# Side-chain changes in a minibinder for selenophosphate synthetase

The target, selenophosphate synthetase from Nonlabens (possibly one domain of it): MRIVFFALVASLLLSCKNNNSNVDETLKTNSEETSLTPAQQIAQSTGLSVWDDIEEIQFTFNVNRFGEKIMDRNWTWNVKSGLIKLKSKQKEVVYYRNKKMDSTALNADQAFINDVYWLLPQFKLVWDKGTTLSTPIIEQAPISKDSLNMITILYDNKVGYTPGDAYDLYYDQNNTVREWTYRKENDSLPTMQTTFEDYQSYEGLNIATNHITLDGNTNIYFSDIKVIKSNE

The starting binder, 82 residues long: MEDMEKMEKIMKELKEIVKKLAKEKGKDAAKVLYVFFTDLMFLYDLLKEDPDNPELKKMFEKYLKEFMKYLKKFKEFLKKKR

The predicted pose of the binder on its target:
């Protein structure tokens, strides 16, 4: 269900081109950014515009609890070919996300989906289908207590990797996500609340490399991040 | 895996018990129980993604035992108030 969009894109582009022929030169360049949806603005602040130039992303997903690392997974992700390599203490798995997967690959891919959701959740706001996005509101963020913009993404119960789940993303005036609340099955009680901090830039991607829970006892962090662009 | 299916049932049952207790009693008294459960749920989610990790399995089983002991004491405390 993944590679049908290029036919749709072609028809949409033709429709849009005919409607915008008379433009004021000065207003057009400024209004492009202001015409983006909140989700698009958040994804753009994370570097979505460079995505098509990226060939491969390498990263290690780490979990610490009470100052001790309890697990990690090292990933090599070829974005163009769909090739995934997982290395952990327990196993090494190589598979293609865009091809049939055996049970070992399917298990690894569940972990891959989770780990990428921590790495690039801002892109999921625009990539994922079967979602409902709220209108942004001003709310107190759960950890800092700062007044921030908040948008909720809700996954429908039939589609996606987290069916029925909700994420409340708290972002600042630069469209940088600072905190989130994960709510399993759209429960009103939070399931997990973390910061997004220690942002670093990798070939135009702006990645929060550290996430600390509300109680401070757990952090999820990324190391060994390398982003490789396609050769021209 | 058979153990993961049994564990999923247990976690679903515990979630419903904890949610009910958190709503019926004063929120401050139930907050510690709820936070403990969300920690357990996080470890369970990690284990589901890496079911062959023996260190995660040991850690999860230890936390589940401690949670069950805590839940038992919490229920006994609530019965004394009747």
């Amino acid at each position: 269900m993944r590679i049908v969009f290029f036919a749709l894109v072609a028809s949409l582009l033709l429709s849009c081109k005919n409607n915008n022929s008379n433009v004021d030169e000065t207003l057009k360049t400024n209004s492009e950014e202001t015409s983006l949806t909140p989700a698009q603005q958040i994804a753009q602040s994370t570097g979505l515009s460079v995505w098509d130039d990226i060939e491969e992303i390498q990263f290690t997903f780490n979990v610490n609890r009470f100052g001790e690392k309890i697990m990690d997974r090292n990933w090599t992700w070829n974005v163009k070919s769909g090739l995934i390599k997982l290395k952990s203490k327990q196993k090494e798995v190589v598979y293609y996300r865009n091809k049939k997967m055996d049970s070992t690959a399917l298990n690894a891919d569940q972990a891959f989906i989770n780990d990428v959701y921590w790495l690039l959740p801002q892109f999921k706001l625009v990539w994922d289908k079967g979602t409902t996005l709220s209108t942004p509101i001003i709310e107190q963020a759960p950890i800092s207590k700062d007044s921030l913009n908040m948008i909720t993404i809700l996954y429908d119960n039939k589609v996606g990797y987290t069916p029925g789940d909700a994420y409340d993303l708290y972002y600042d005036q630069n469209n940088t996500v600072r905190e989130w609340t994960y709510r399993k099955e759209n429960d009103s009680l939070p399931t997990m609340q973390t910061t997004f901090e220690d942002y670093q830039s990798y070939e135009g991607l702006n990645i929060a490399t550290n996430h600390i829970t509300l109680d401070g006892n757990t952090n999820i962090y990324f190391s060994d991040i390398k982003v490789i662009k396609s050769n021209e | 895996m058979e153990d993961m299916e049994k564990m999923e049932k247990i976690m679903k049952e515990l979630k419903e018990i904890v949610k009910k207790l958190a709503k019926e009693k004063g929120k401050d008294a139930a907050k510690v129980l709820y936070v403990f459960f969300t920690d357990l749920m996080f470890l369970y989610d990690l284990l589901k993604e890496d079911p062959d990790n023996p260190e995660l399995k040991k850690m999860f089983e230890k936390y589940l035992k401690e949670f069950m002991k805590y839940l038992k004491k919490f229920k006994e405390f609530l019965k004394k108030k009747r």

All structures here are computed, and every verdict on binding comes from a prediction of the interface, not a measurement.

The site mixes hydrophobic and charged surfaces. On binder helix 2, F42 rests against the target's strand residues V63, M192, T218 and I220, while binder D39 and E49 pair with target R65 and R73. Binder helix 1 faces a target loop bearing K184, E185 and D187. Binder helix 3 and the loop before it reach target I70, K89 and Q90.

Each design is built on, and compared with, the best one so far, called the reference. At first this is the starting binder.

## 1. E49Q+D50E

Would E49Q+D50E strengthen the binder's grip on the target?

Yes, it is predicted to strengthen binding. Binder E49, at the end of helix 2, forms a salt bridge with target R73 but also lies near the negative target D115. Neutral Q49 instead hydrogen-bonds to target R73 and N114. In the adjoining binder loop, D50 only grazes the target, whereas the longer E50 takes over the salt bridge.

Moving the charge along by one residue may preserve the attraction while easing repulsion, though neither change can be credited alone. Binder D45 loses its salt bridge to target K184. This design becomes the reference.

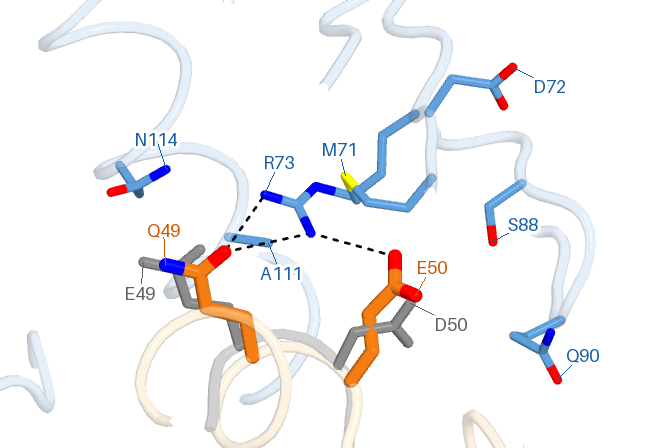
E49Q+D50E near target R73, Q90, A111 and N114, with old side chains in gray, new ones in orange and target residues in blue. The close-ups each come from a single predicted structure, whose polar contacts are dashed; the text follows the consensus of the predictions, so the two can differ.

## 2. F42I

Does F42I leave binding unchanged?

No, predicted binding goes down. From helix 2, binder F42 spans target V63, M192, T218 and I220, while isoleucine reaches only M192. Binder L43 also loses contact with target R65. Isoleucine is hydrophobic too, but its shorter, branched shape probably cannot cover the patch as the ring does. F42 stays.

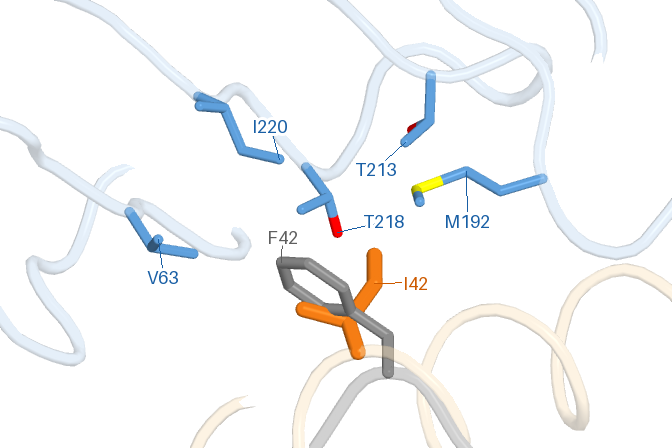
F42I beside target V63, M192, T218 and I220.

## 3. K23R

What does K23R mean for binding to the target?

Predicted binding is essentially unaltered. Binder K23, on helix 1, has no lasting contact with the target, and arginine there forms a salt bridge with target D187. A surface ion pair may barely repay the cost of shedding water and restraining a flexible side chain. The reference keeps K23.

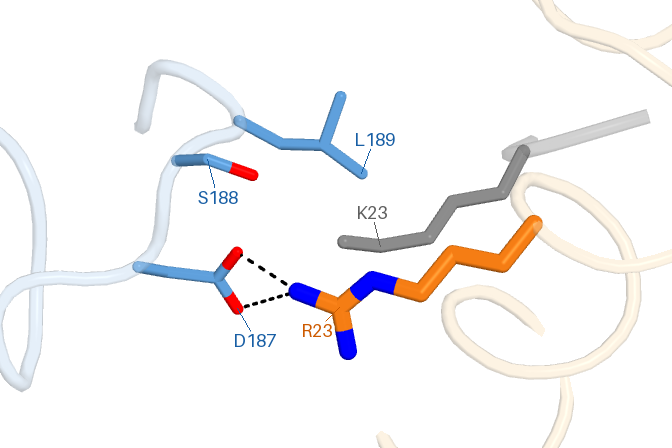
K23R beside target D187, S188 and L189.

## 4. K15F

Would K15F be a step backward for this binder?

No, it is a large step forward in predicted binding. In the reference, binder K15 on helix 1 pairs with target D187. Phenylalanine gives up that salt bridge and lies against target K184 and E185. The binder's neighbouring charges rearrange: K19 moves its salt bridge from target D187 to E185, and binder K23 picks up D187. Binder E16 comes near the like-charged target E185.

Charged side chains have hydrocarbon stems that can support a ring. The gain plausibly reflects such packing together with the rearranged salt bridges. K15F joins E49Q+D50E in the reference.

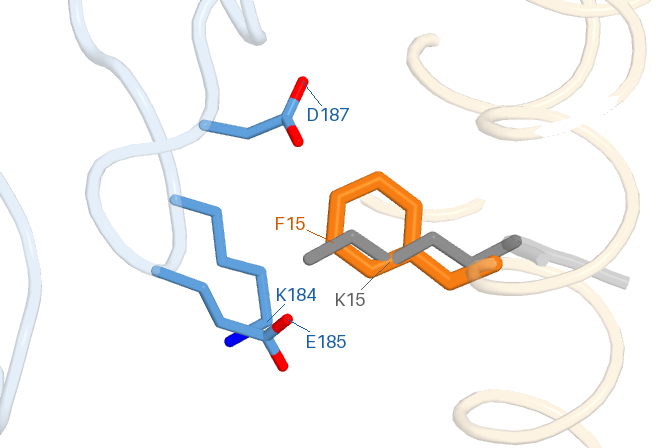
K15F beside target K184, E185 and D187.

## 5. D28E

Does D28E make this a better binder?

No, it is predicted to be much the same. Neither acid at this helix 2 position makes steady contact with the target, so the added length appears to have nothing to reach. D28 stays.

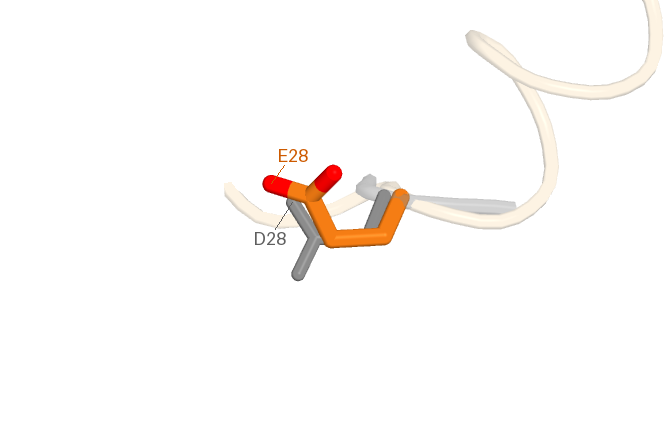
D28E, with no target residue close enough to show.

## 6. Y63R

Were the binder to carry Y63R, how would it fare?

It is expected to be on par with the reference. Binder Y63, on helix 3, only brushes target R65 and F66. Arginine puts a positive charge near target R65, and binder N53 loses its hydrogen bond to target Q90. Both look unfavorable, but water may soften their effect at the edge of the interface. The change is not kept.

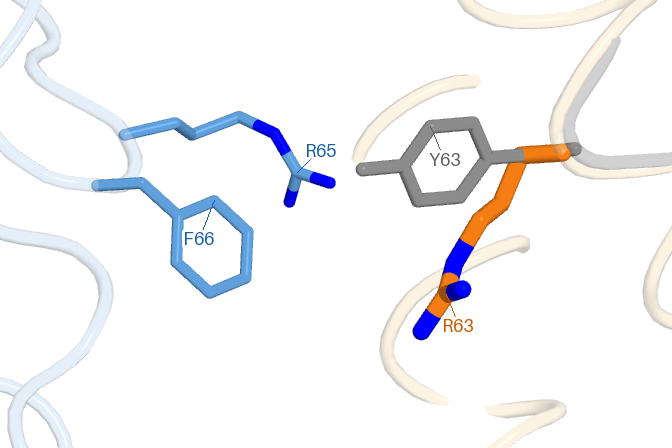
Y63R beside target R65 and F66.

## 7. K31H

Would K31H tighten the binder's hold on the target?

No, predicted binding stays roughly where it is. Neither lysine nor histidine at this helix 2 position engages the target consistently, which probably explains the tolerance. K31 remains.

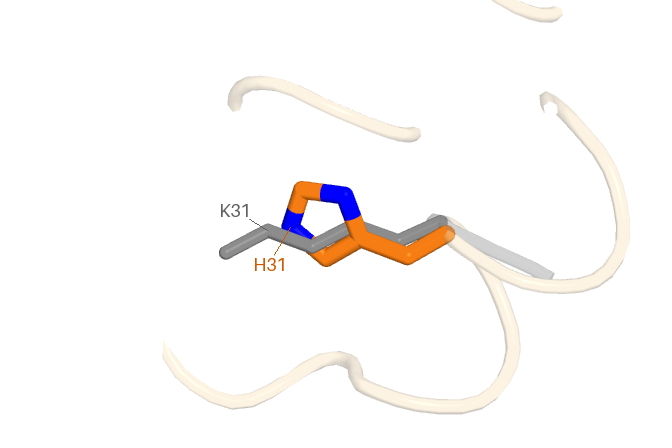
K31H, with no target residue near enough to draw.

## 8. N53D+E55D

Does N53D+E55D leave binding unchanged?

Yes, computed binding is about the same. In the binder loop, N53 hydrogen-bonds to target Q90. D53 still touches that residue but trades the hydrogen bond for a salt bridge with target K89. On binder helix 3, D55 keeps the bridge that E55 makes to the same lysine. A second acid sharing one partner may only offset the lost bond. Neither change is carried forward.

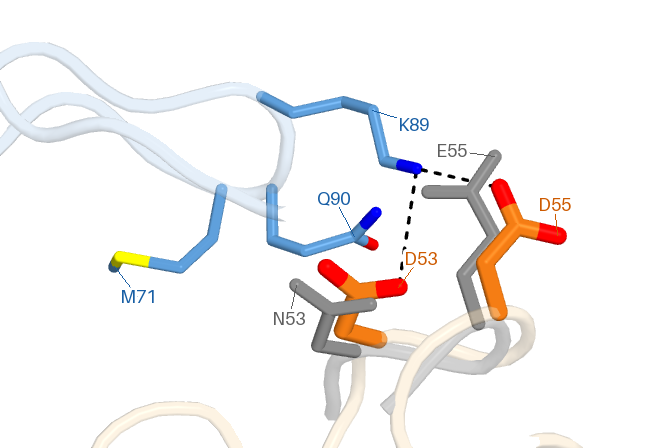
N53D+E55D beside target M71, K89 and Q90.

## 9. V35L

What is the consequence of V35L for binding?

Modelled binding hardly moves. Binder V35, on helix 2, has no stable contact with the target, and the larger leucine gains none. The extra hydrophobic bulk apparently goes unused, and V35 stays.

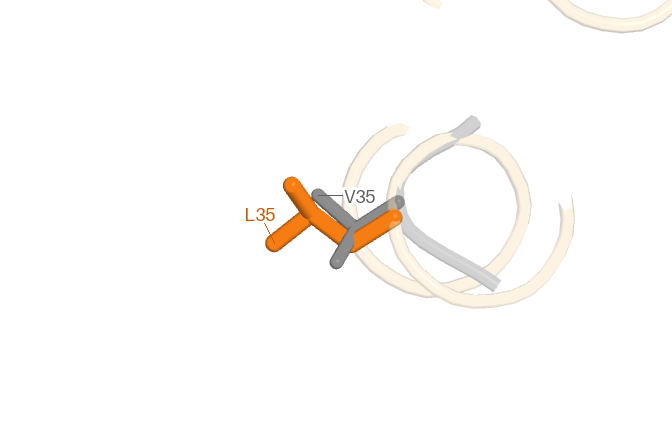
V35L, with no target residue within drawing range.

## 10. Q49L

Would Q49L set this binder back?

No, the prediction is more like standing still. Binder Q49, on helix 2, hydrogen-bonds to target R73 and rests against it and target A111 and N114. Leucine loses the arginine but lies along the target helix at Q110, A111 and N114, while binder D52 gains contact with target Q90. The new packing may compensate for the hydrogen bond. The reference keeps Q49.

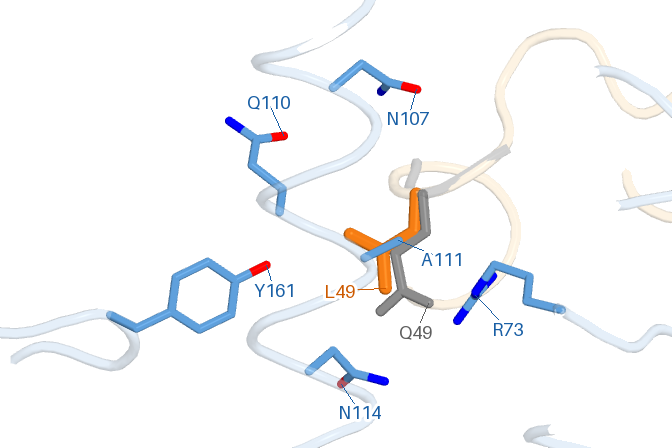
Q49L beside target R73, Q110, A111 and N114.

## 11. K19R

Does K19R improve this binder?

No, predicted binding is little different. Binder K19, on helix 1, pairs with target E185 and touches target D187. Arginine's broader charged group forms salt bridges with both. Lysine may already supply most of what a positive charge can offer this acidic loop, and it stays.

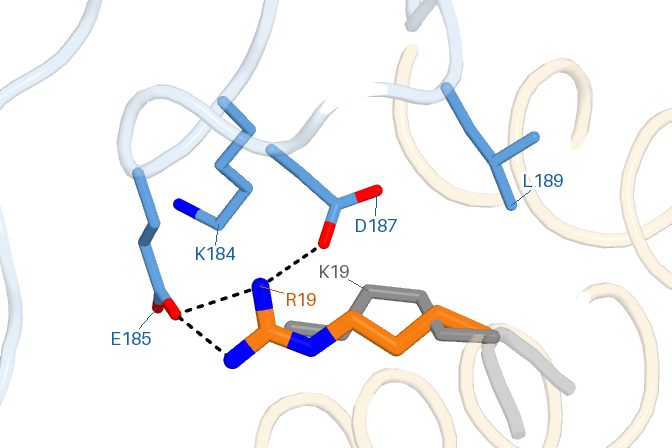
K19R beside target K184, E185, D187 and L189.

## 12. P54E

With P54E, how would the binder compare with the reference?

The two are predicted to be about level. Binder P54, at the start of helix 3, just skims target Q90, and glutamate finds no steady partner. Binder N53 again loses its hydrogen bond to target Q90 without a clear penalty, suggesting that this bond contributes little. P54 remains.

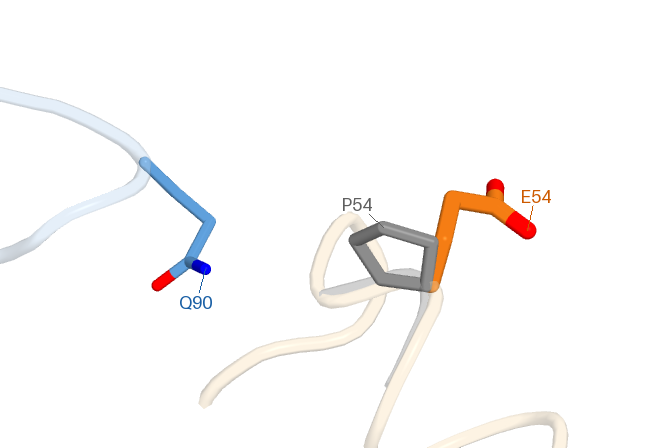
P54E beside target Q90.

## 13. K31H+Y63E

Would K31H+Y63E strengthen the binder's grip?

No, modelled binding stays about where it is. Binder position 31 on helix 2 still makes no steady contact. On helix 3, E63 replaces tyrosine's glancing contacts with a salt bridge to target R65, but binder L43 stops touching that arginine. The gain and loss may cancel, and the arginine already has an acidic partner in binder D39. Neither change is kept.

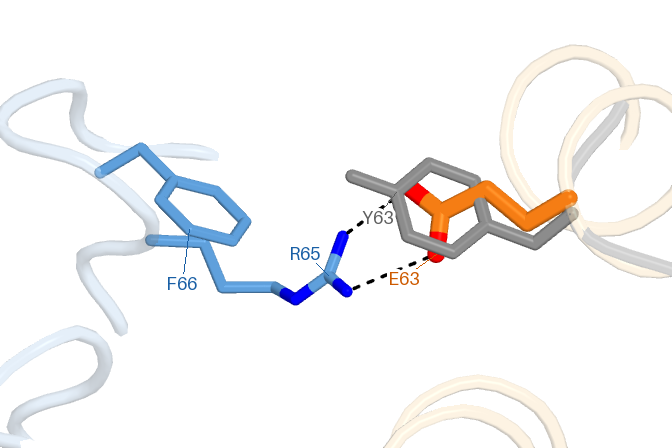
Y63E beside target R65 and F66.

## 14. K19H

Does K19H leave binding as it is?

No, predicted binding falls. Histidine at this helix 1 position touches and hydrogen-bonds to target D187, but lysine's salt bridge to target E185 is gone. Binder F15 also loses its packing against target K184 and E185, and binder E16 no longer sits near the latter.

Histidine is shorter than lysine or arginine and mostly uncharged. A long positive side chain here may therefore help hold the target loop against the ring of binder F15. K19 stays.

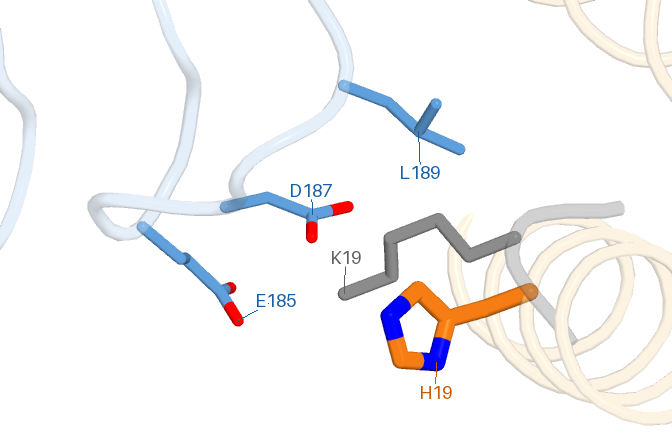
K19H beside target E185, D187 and L189.

## 15. K23R+Y63E

What does K23R+Y63E do to binding?

Predicted binding is largely unaltered. On helix 1, binder K23 now pairs with target D187 and touches target L189. Arginine keeps both contacts and adds a hydrogen bond to target S188. On helix 3, binder E63 again bridges to target R65, which tyrosine only brushes.

Elsewhere, binder K19 exchanges packing against target D187 for a salt bridge, binder F15 loses contact with target E185, and binder L43 with target R65. The polar gains may be balanced by lost packing. The reference stands.

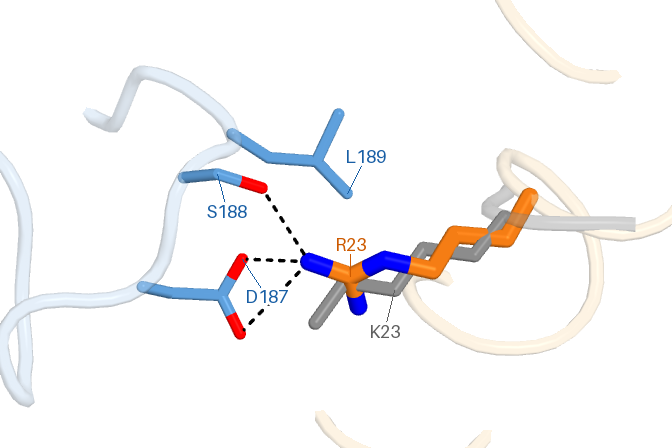
K23R beside target D187, S188 and L189.

## What this target wants from a binder

The best design is K15F+E49Q+D50E. It is predicted to bind far better than the starting binder, and its interface is modelled with confidence.

Its sequence: MEDMEKMEKIMKELFEIVKKLAKEKGKDAAKVLYVFFTDLMFLYDLLKQEPDNPELKKMFEKYLKEFMKYLKKFKEFLKKKR

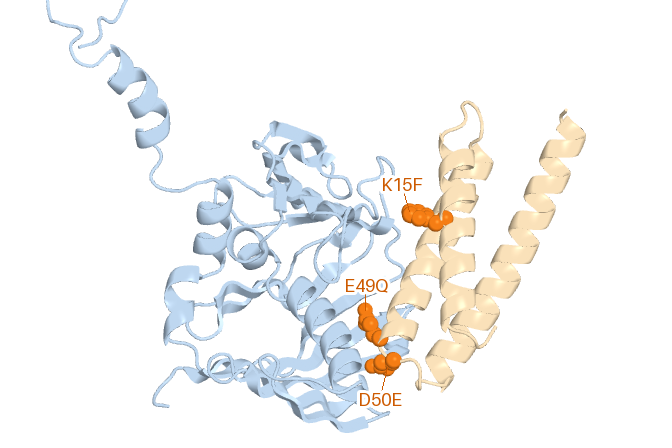
The final complex, with the target in pale blue, the binder in pale orange and the side chains changed by K15F+E49Q+D50E as orange spheres.

The predictions favor two aromatic anchors on the binder: F42 across target V63, M192, T218 and I220, and F15 against target K184 and E185. They also favor a long positive side chain, lysine or arginine, at binder position 19, facing target E185 and D187. Near target R73, the favored combination is a neutral binder residue at 49, glutamine or leucine, with glutamate at 50.

Binder Y34, D39, M41, L46 and M59 contact the target in both the starting and final models, but their importance is untested. The changes tried at binder positions 23, 28, 31, 35, 53, 54, 55 and 63 make little predicted difference, even when they add a salt bridge. The predictions argue against shrinking binder F42 to isoleucine or replacing K19 with histidine, and they favor judging any new polar contact against the packing it displaces.